# Refining an antibody Fv against a Mesorhizobium DUF982 protein

The target is a DUF982 domain-containing protein from Mesorhizobium.

Target sequence: MPAFIPITIYLNHRSMLVTSIPDAETALQQPWPFMDKPSRLEAIRMVEECLAGHCSHQAAFAAFEAAASEQGLLKQKPPSVGLRKFDGVAEDLL

Starting Fv, numbered sequentially along each chain: VH: EVQLVESGGGLVQPGGSLRLSCATSGFTFSDGYMSWVRQAPGKGLVWIGEVEADGGKINYTPSLKDQFTISRDNAKNTLYLQMNSLRAEDTAVYYCTRQNTYFSSGYIITDEYWGQGTLVTVSS VL: DIQMTQSPSSLSASVGDRVTITCRASQDVFKNLNWYQQKPGKAPKLLIYYADKLQSGVPSRFSGSGSGTDFTFTISSLQPEDIATYYCQQDMGSPVTFGQGTKLEIK

Predicted structure:
């Protein structure tokens, strides 16, 4: 069983699916909107500790998700059939 | 097969407007960013801007922001560039681009696609 | 804006030569640096992404290295089909910016 639910982040011209702690580490190595926010620095620390075997994958991923959420990198998934009536579709249709 | 096909280029007088289109196929258009890049004849590449997958956030090169408007229609798998108040220095080939990026075992993997471009000529 | 400065602006070399092009960013871009090849009349083609990753279908004679502000692109043994203009590009910041290009010719 996965220790956490994978998430998609939207960061600097990319949308990326994070499915593991190594993915989270790579994502944290990218430039973020606010490089010095405490939640991001904590996520870096927790991911490093997890990779060193000193904390759980769930704790590290929770810290990562909190940092990504605080900086607006998480987006709601689109509907399975492509478009949401109330979110983006009306803006694109004229 | 992935295709990006720009259209709407041509000759326009200074001060005029044009709307460029980029019709796409062979990938899930609604899953990623779309971008415009231009190249004046004999010159380098200039990024114009990009639009998020859901059409929410649009980023521009700051000097072009007031002149150009990027939009997308996810129902038609089409990216648009509205160009206003055109000047001679806006003469260029205009490309649409798509980057798909994902992780594989902590490594970033990128697939990138470009259209063939459409020429815009601004001349009296 | 992050400025990208390529060197040299143009280059002439013989088939079989090792070719090196450099790119300097005005601020730290980490490894968010890509290399493109553009042949006359064609759209740019991505060769190298994330500073040193070879794009699928690109010959192994092409390589990249560097991080931070200083980056190098290398063709280990120049081939006739490598006549093109080469661009570096950073995609760390907004706006995305390109180097001015390096025009490569065969002697």
């Amino acid at each position: 069983m996965p220790a956490f639910i994978p998430i998609t982040i939207y960061l600097n011209h990319r949308s990326m699916l994070v499915t593991s702690i190594p993915d989270a580490e790579t994502a944290l190595q990218q430039p973020w909107p606010f490089m010095d926010k405490p939640s991001r620095l904590e996520a870096i620390r927790m991911v490093e500790e997890c990779l060193a075997g000193h904390c759980s994958h769930q704790a590290a991923f929770a810290a990562f998700e909190a940092a990504a959420s605080e900086q607006g990198l998480l987006k709601q998934k689109p509907p399975s059939v492509g478009l949401r009536k109330f979110d983006g579709v009306a803006e694109d249709l004229l | 097969e992935v295709q990006l096909v720009e259209s709407g280029g041509g000759l326009v007088q200074p001060g005029g407007s044009l709307r460029l289109s980029c019709a796409t196929s062979g990938f899930t258009f609604s899953d990623g960013y779309m971008s415009w890049v231009r190249q004046a004849p004999g010159k380098g590449l200039v990024w114009i801007g990009e639009v998020e997958a859901d059409g929410g956030k649009i980023n521009y090169t700051p000097s072009l922001k007031d002149q150009f408007t990027i939009s997308r229609d996810n129902a038609k798998n089409t990216l648009y560039l509205q160009m206003n108040s055109l000047r001679a220095e806006d003469t260029a080939v205009y490309y649409c681009t798509r980057q798909n990026t994902y992780f594989s075992s902590g490594y970033i993997i990128t697939d990138e696609y470009w259209g063939q471009g459409t020429l815009v000529t601004v001349s009296s | 804006d992050i400025q990208m400065t390529q060197s040299p602006s143009s280059l002439s070399a013989s088939v079989g030569d090792r070719v090196t092009i450099t790119c300097r960013a005005s601020q730290d871009v980490f490894k968010n640096l890509n290399w493109y090849q553009q042949k006359p009349g064609k759209a740019p083609k991505l060769l190298i992404y994330y500073a040193d990753k070879l794009q699928s279908g690109v010959p192994s004679r092409f390589s990249g290295s560097g991080s931070g502000t200083d980056f190098t692109f290398t063709i280990s043994s120049l081939q006739p089909e490598d006549i093109a203009t080469y661009y570096c590009q950073q995609d760390m910041g907004s706006p995305v910016t390109f180097g001015q290009g390096t025009k490569l010719e065969i002697k």

All structures and binding outcomes here are computed predictions, not measurements.

## Heavy-chain Thr101Leu

With Thr101Leu, the mutant likely ranks below the starting design as a binder. Threonine in this CDR-H3 position rests against target Arg14 and Met16, whereas the leucine mutant has no reliable placement. A longer side chain may fit poorly here, or the hydroxyl may be missed. Threonine stays.

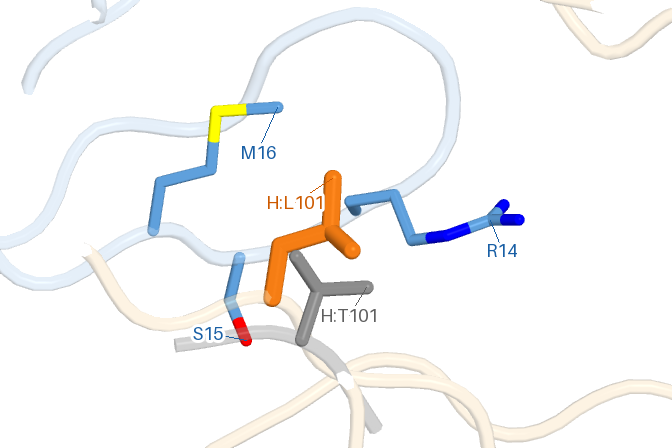
Heavy-chain Thr101Leu, with the old side chain in gray, the new one in orange and target Arg14, Ser15 and Met16 in blue. These views use one predicted model apiece and draw its polar contacts as dashes; a bond that most other predictions lack is treated as absent in the text.

## Light-chain Gly93Tyr

As a result of Gly93Tyr, much of the predicted affinity is lost. This CDR-L3 glycine makes a backbone hydrogen bond to target His13, and with tyrosine no convincing complex emerges. Such a close approach may leave no room for a ring, so glycine is retained.

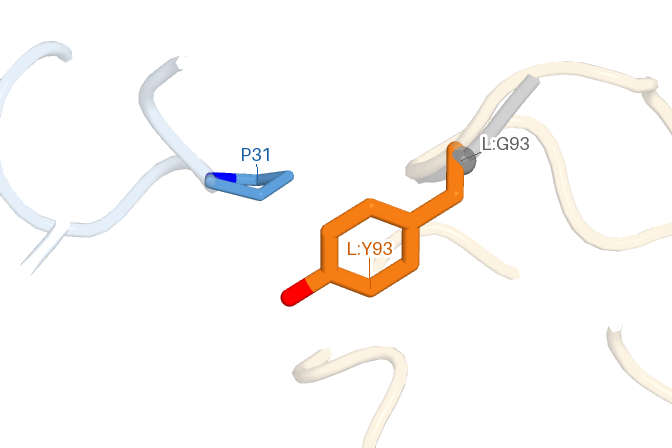
Light-chain Gly93Tyr, overlaid on the earlier design's pose, with target Pro31.

## Heavy-chain Thr110Tyr

Predicted binding with Thr110Tyr improves. Threonine has no lasting contact from this CDR-H3 position, but tyrosine reaches target Arg14, plausibly because a broad ring suits arginine's flat guanidinium group.

Elsewhere, heavy-chain Glu112 gains a salt bridge to that arginine, and light-chain Asn32 meets target Pro31. Heavy-chain Phe103 and Ile108 give up packing against target Val18 and Thr26, respectively. This mutant becomes the best design so far.

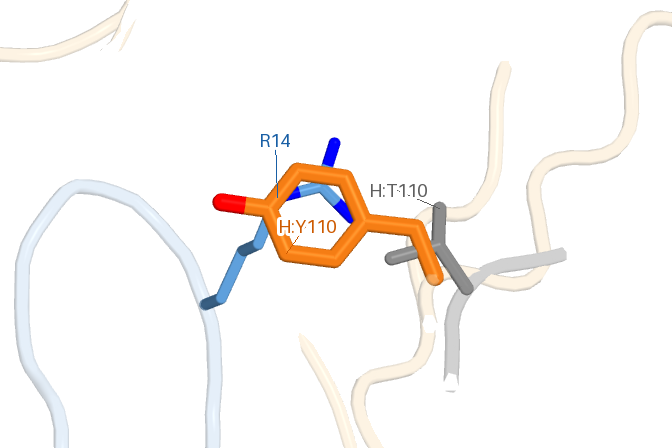
Heavy-chain Thr110Tyr with target Arg14.

## Heavy-chain Tyr33Leu, Glu52Asp and Tyr110Arg

The prediction for Tyr33Leu, Glu52Asp and Tyr110Arg together: a setback. In the heavy chain, Tyr33 covers target Tyr10, His13 and Arg14, while leucine keeps only Arg14. The shorter Asp52 trades a salt bridge to target Lys75 for packing against target Tyr10. Arg110 lies against target His13 and Arg14 and hydrogen-bonds to the histidine's backbone.

The binder also shifts, and heavy-chain Gln99 and Thr101 lose their packing. No single replacement can be blamed, and none is kept.

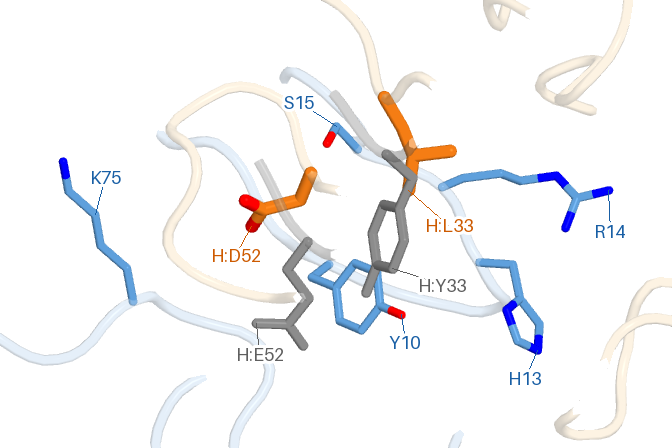
Heavy-chain Tyr33Leu and Glu52Asp with target Tyr10, His13, Arg14, Ser15 and Lys75.

## Heavy-chain Tyr33His and Ile108Tyr, light-chain Val96Ile

With Tyr33His, Ile108Tyr and Val96Ile, the binder likely ranks far below the best design so far. Beforehand, heavy-chain Tyr33 and light-chain Val96 both touch target His13, while heavy-chain Ile108 grazes target Thr26 and Gln30. The mutant cannot be placed with confidence. Reshaping the surface around the target histidine may contribute, though the effects cannot be separated. All three are dropped.

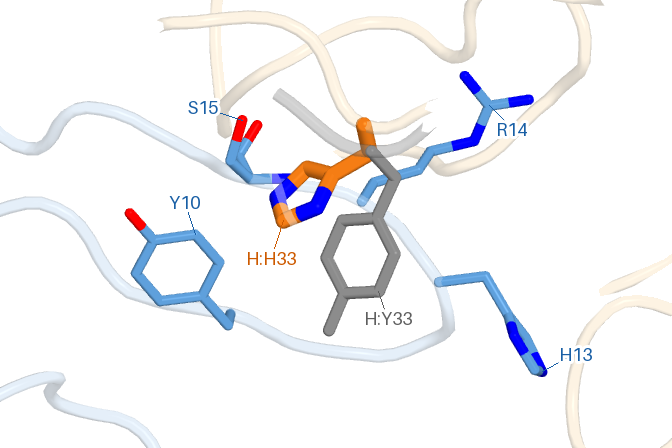
Heavy-chain Tyr33His, overlaid on the earlier design's pose, with target Tyr10, His13, Arg14 and Ser15.

## Heavy-chain Phe103His, Gly106Leu and Asp111Asn

As a result of Phe103His, Gly106Leu and Asp111Asn, modelled affinity falls. Heavy-chain Phe103 spans target strand residues Met16 and Leu17 and helix residues Asp23, Thr26 and Ala27. The more polar histidine finds no lasting hold there. In the same loop, Leu106 only brushes target Thr26, where glycine made a backbone hydrogen bond, and Asn111 loses aspartate's faint contact with target Arg14.

The binder moves, with heavy-chain Tyr33 and Glu50 leaving target His13 and forming polar links to target Ser15 and Arg14, respectively. Loss of a hydrophobic anchor is one possible cause. The set is discarded.

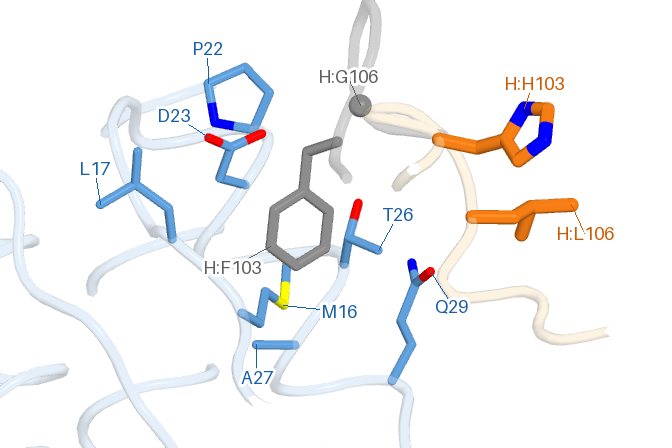
Heavy-chain Phe103His and Gly106Leu with target Met16, Leu17, Pro22, Asp23, Thr26, Ala27 and Gln29.

## Heavy-chain Ala53Leu

Binding with Ala53Leu is expected to improve. This CDR-H2 alanine just skims target Tyr10, and leucine has no persistent target contact, so the contacts do not explain the gain. The replacement joins heavy-chain Tyr110 in the best design so far.

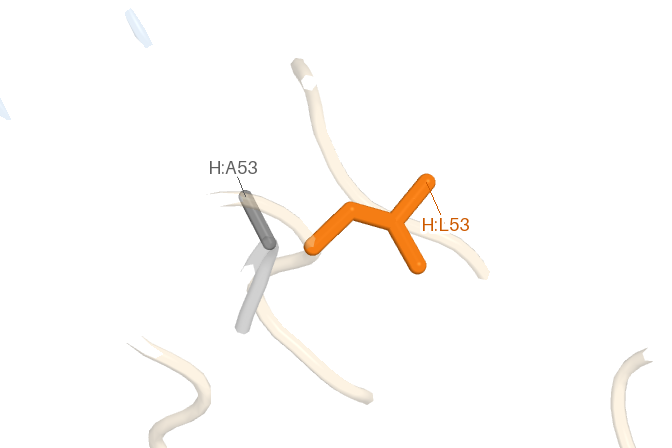
Heavy-chain Ala53Leu, with the old binder overlaid on the new pose and no target residue near enough to draw.

## Heavy-chain Asp54Thr and Tyr110Arg, light-chain Met92Ile

In sum, Asp54Thr, Tyr110Arg and Met92Ile are a large predicted setback. Heavy-chain Asp54 hydrogen-bonds to target Tyr10 and forms a salt bridge with target Lys75. Heavy-chain Tyr110 leans on target Arg14, and light-chain Met92 on target Pro31.

The mutant yields no dependable pose. Removing an acid and adding an arginine plausibly works against these positively charged target residues, although the branched isoleucine could also matter. None is carried forward.

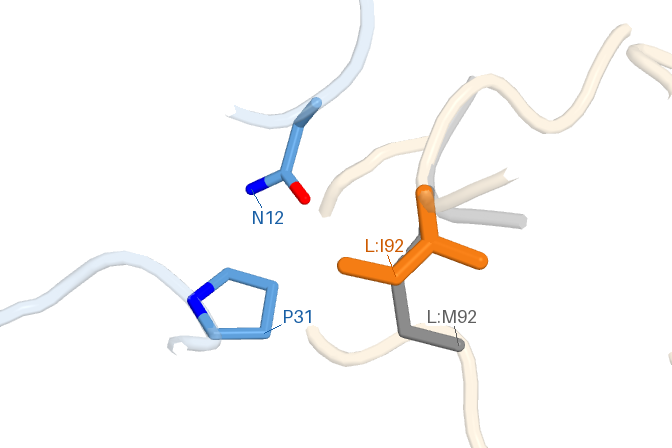
Light-chain Met92Ile, overlaid on the earlier design's pose, with target Asn12 and Pro31.

## Heavy-chain Ile108Val

With Ile108Val, the mutant likely ranks far below the best design so far. Isoleucine only grazes target Thr26 and Gln30, and valine, one carbon smaller, makes no sustained contact. The binder shifts, separating heavy-chain Thr101 from target Met16 and heavy-chain Phe103 from target Ala27.

Isoleucine may therefore help position the rest of CDR-H3, and it stays. A residue with little direct contact is not necessarily safe to trim.

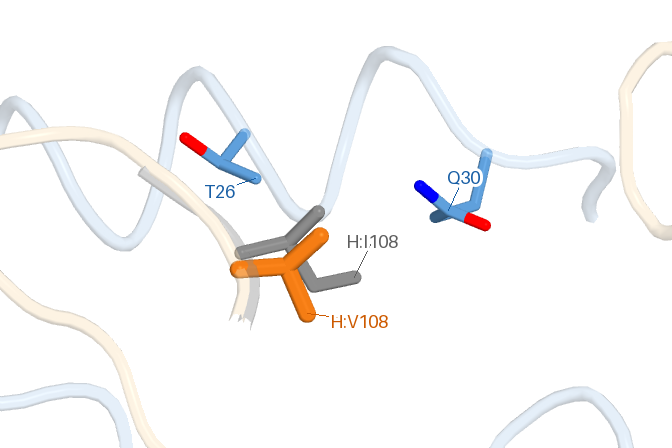
Heavy-chain Ile108Val with target Thr26 and Gln30.

## Heavy-chain Asn100Pro and Tyr110His, light-chain Phe30Glu

As a result of Asn100Pro, Tyr110His and Phe30Glu, computed affinity drops sharply. Heavy-chain Asn100 makes a backbone hydrogen bond to target Arg14, which heavy-chain Tyr110 also touches. Light-chain Phe30 sits against target Pro31 and Met35.

The mutant's placement is too uncertain to read new contacts. Proline may distort the loop, histidine offers a smaller ring, and glutamate brings charge to a nonpolar patch. Any of these could contribute, and all are left behind.

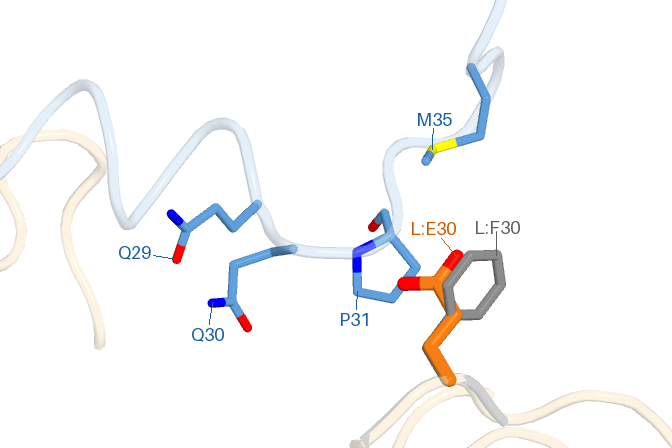
Light-chain Phe30Glu, overlaid on the earlier design's pose, with target Gln29, Gln30, Pro31 and Met35.

## Heavy-chain Gln99Tyr

Predicted binding with Gln99Tyr holds about level. Glutamine at the base of CDR-H3 lies against target Arg14, while tyrosine lightly touches target His13 instead. The glutamine's contact seems dispensable, but the ring brings no clear benefit and is not adopted.

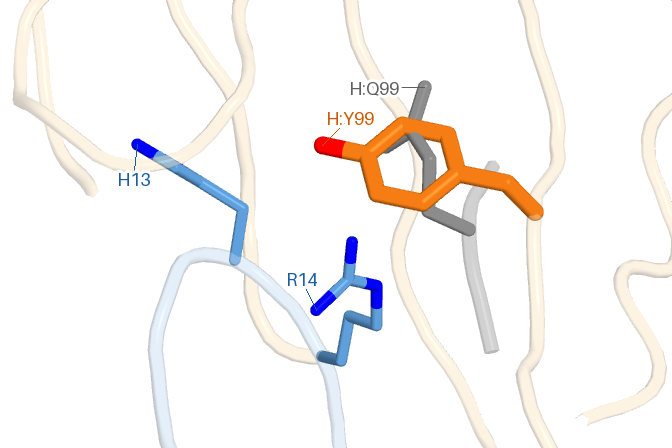
Heavy-chain Gln99Tyr with target His13 and Arg14.

## Heavy-chain Gly55Thr and Lys57Glu, light-chain Asn32Met

The computed verdict on Gly55Thr, Lys57Glu and Asn32Met: an improvement. Neither original CDR-H2 residue engages the target consistently. Now heavy-chain Thr55 nestles against target Tyr10 and Lys75, and heavy-chain Glu57, its charge reversed, forms a salt bridge with that lysine. Light-chain Met32 keeps the contact with target Pro31, and its longer, flexible side chain also reaches target Asn12 and Arg14.

Among other changes, heavy-chain Asp54 gains a salt bridge to target Lys77, while heavy-chain Gln99 and Glu112 release target Arg14. Better charge matching and fuller packing may both help. All three replacements go forward.

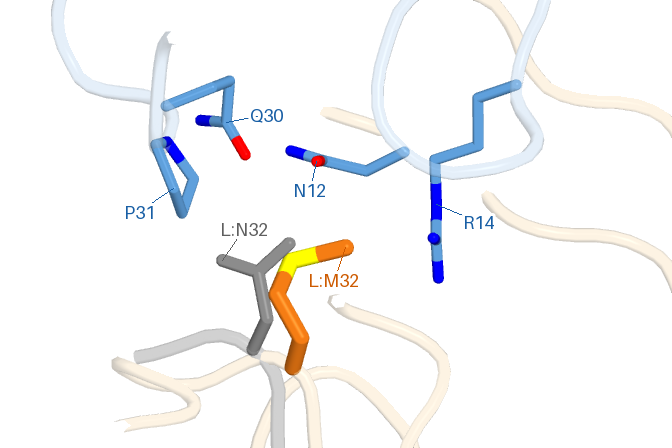
Light-chain Asn32Met with target Asn12, Arg14, Gln30 and Pro31.

## Heavy-chain Asn100His and Tyr107Ser, light-chain Tyr50His

With Asn100His, Tyr107Ser and Tyr50His, the binder likely ranks above the best design so far. Heavy-chain position 100 has no stable contact just before or after the change, and heavy-chain position 107 skims target Thr26 either way. The visible switch is in CDR-L2, where light-chain Tyr50 hydrogen-bonds to target Gln30 and the smaller histidine bonds to target Arg14.

Light-chain Asp91 gains a backbone hydrogen bond to target His13, and heavy-chain Ile108 reaches target Met16. Light-chain Met32 and Met92 leave target Pro31, the latter for target Asn12. A closer fit along this loop and strand may explain the gain, but credit belongs to the whole set, which is kept.

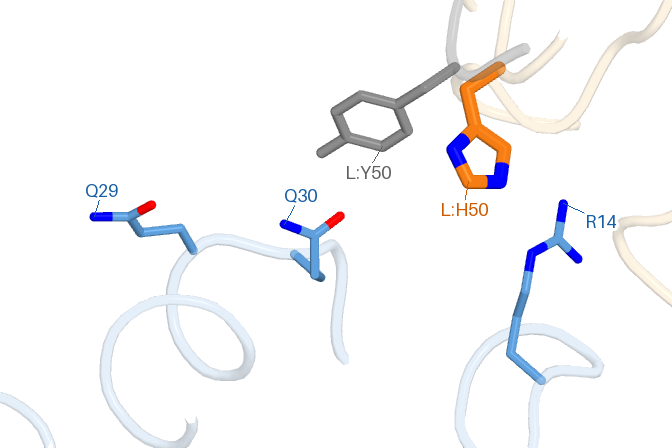
Light-chain Tyr50His with target Arg14, Gln29 and Gln30.

## Heavy-chain Thr55Gly

As a result of Thr55Gly, a great deal of predicted affinity is lost. Returning to glycine removes the packing against target Tyr10 and Lys75. Farther away, light-chain His50 and Asp91 lose their hydrogen bonds to target Arg14 and His13, respectively, while light-chain contacts with target Pro31 and Met35 return.

This reversal isolates one member of an earlier group and shows that threonine matters in the current design, perhaps by both filling space and stiffening CDR-H2. Threonine stays.

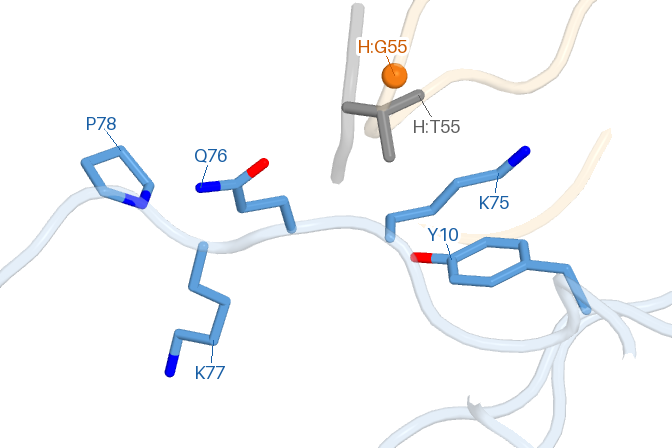
Heavy-chain Thr55Gly with target Tyr10, Lys75, Gln76, Lys77 and Pro78.

## Heavy-chain Phe103Tyr, light-chain Met32Ile and Gly93Tyr

Modelled binding with Phe103Tyr, Met32Ile and Gly93Tyr worsens greatly. Heavy-chain Phe103 occupies the patch between the target's strand and helix, light-chain Met32 touches target Asn12 and Arg14, and light-chain Gly93 brushes target His13. No trustworthy pose emerges for the mutant. Because Gly93Tyr was already very damaging alone, this says little about the other two replacements. None is kept.

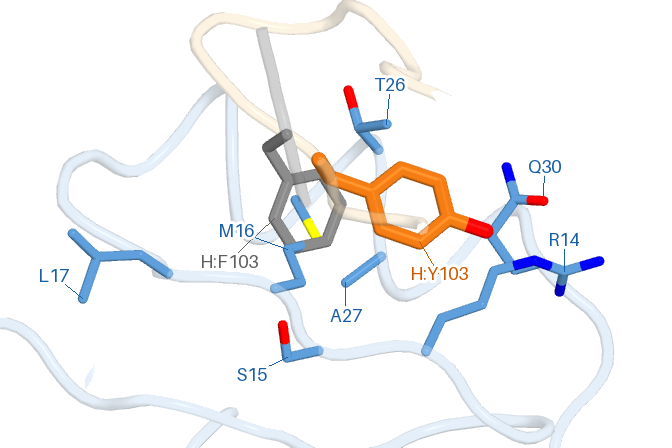
Heavy-chain Phe103Tyr with target Arg14, Ser15, Met16, Leu17, Thr26, Ala27 and Gln30.

## The final design

The best design overall: VH: EVQLVESGGGLVQPGGSLRLSCATSGFTFSDGYMSWVRQAPGKGLVWIGEVELDTGEINYTPSLKDQFTISRDNAKNTLYLQMNSLRAEDTAVYYCTRQHTYFSSGSIIYDEYWGQGTLVTVSS VL: DIQMTQSPSSLSASVGDRVTITCRASQDVFKMLNWYQQKPGKAPKLLIYHADKLQSGVPSRFSGSGSGTDFTFTISSLQPEDIATYYCQQDMGSPVTFGQGTKLEIK

It carries heavy-chain Ala53Leu, Gly55Thr, Lys57Glu, Asn100His, Tyr107Ser and Thr110Tyr, plus light-chain Asn32Met and Tyr50His. It is predicted to bind far better than the starting design, and its interface is modelled with confidence.

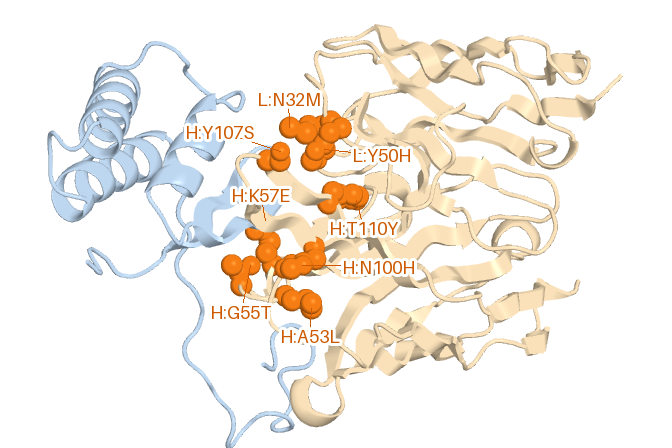
The final complex, with the target in pale blue, the binder in pale orange and side chains that differ from the start as orange spheres.

## What this target wants from a binder

The predictions favor an acidic CDR-H2 facing the target's lysines: heavy-chain Glu52 and Glu57 for target Lys75, and heavy-chain Asp54 for target Lys77. Alongside them, heavy-chain Thr55 supplies packing against target Tyr10 and Lys75 that glycine cannot.

Around target His13 and Arg14, they favor polar partners supported by packing. Heavy-chain Glu50 and light-chain His50 and Asp91 provide hydrogen bonds or opposite charge, while heavy-chain Tyr33 and Thr101 and light-chain Met32 provide surface. Tyrosine is preferred to threonine at heavy-chain 110, although it is not among the final design's main contacts. Leucine at heavy-chain 53 also helps, for unclear reasons.

On the target's nonpolar surfaces, they favor hydrophobic side chains: heavy-chain Phe103 between strand and helix, heavy-chain Ile108 beside it, and light-chain Phe30 on target Pro31. Both phenylalanines were changed only in groups, so the evidence for them is less direct.

The clearest replacements to avoid are tyrosine at light-chain 93, leucine at heavy-chain 101, valine at heavy-chain 108 and glycine at heavy-chain 55, each of which weakens predicted binding on its own.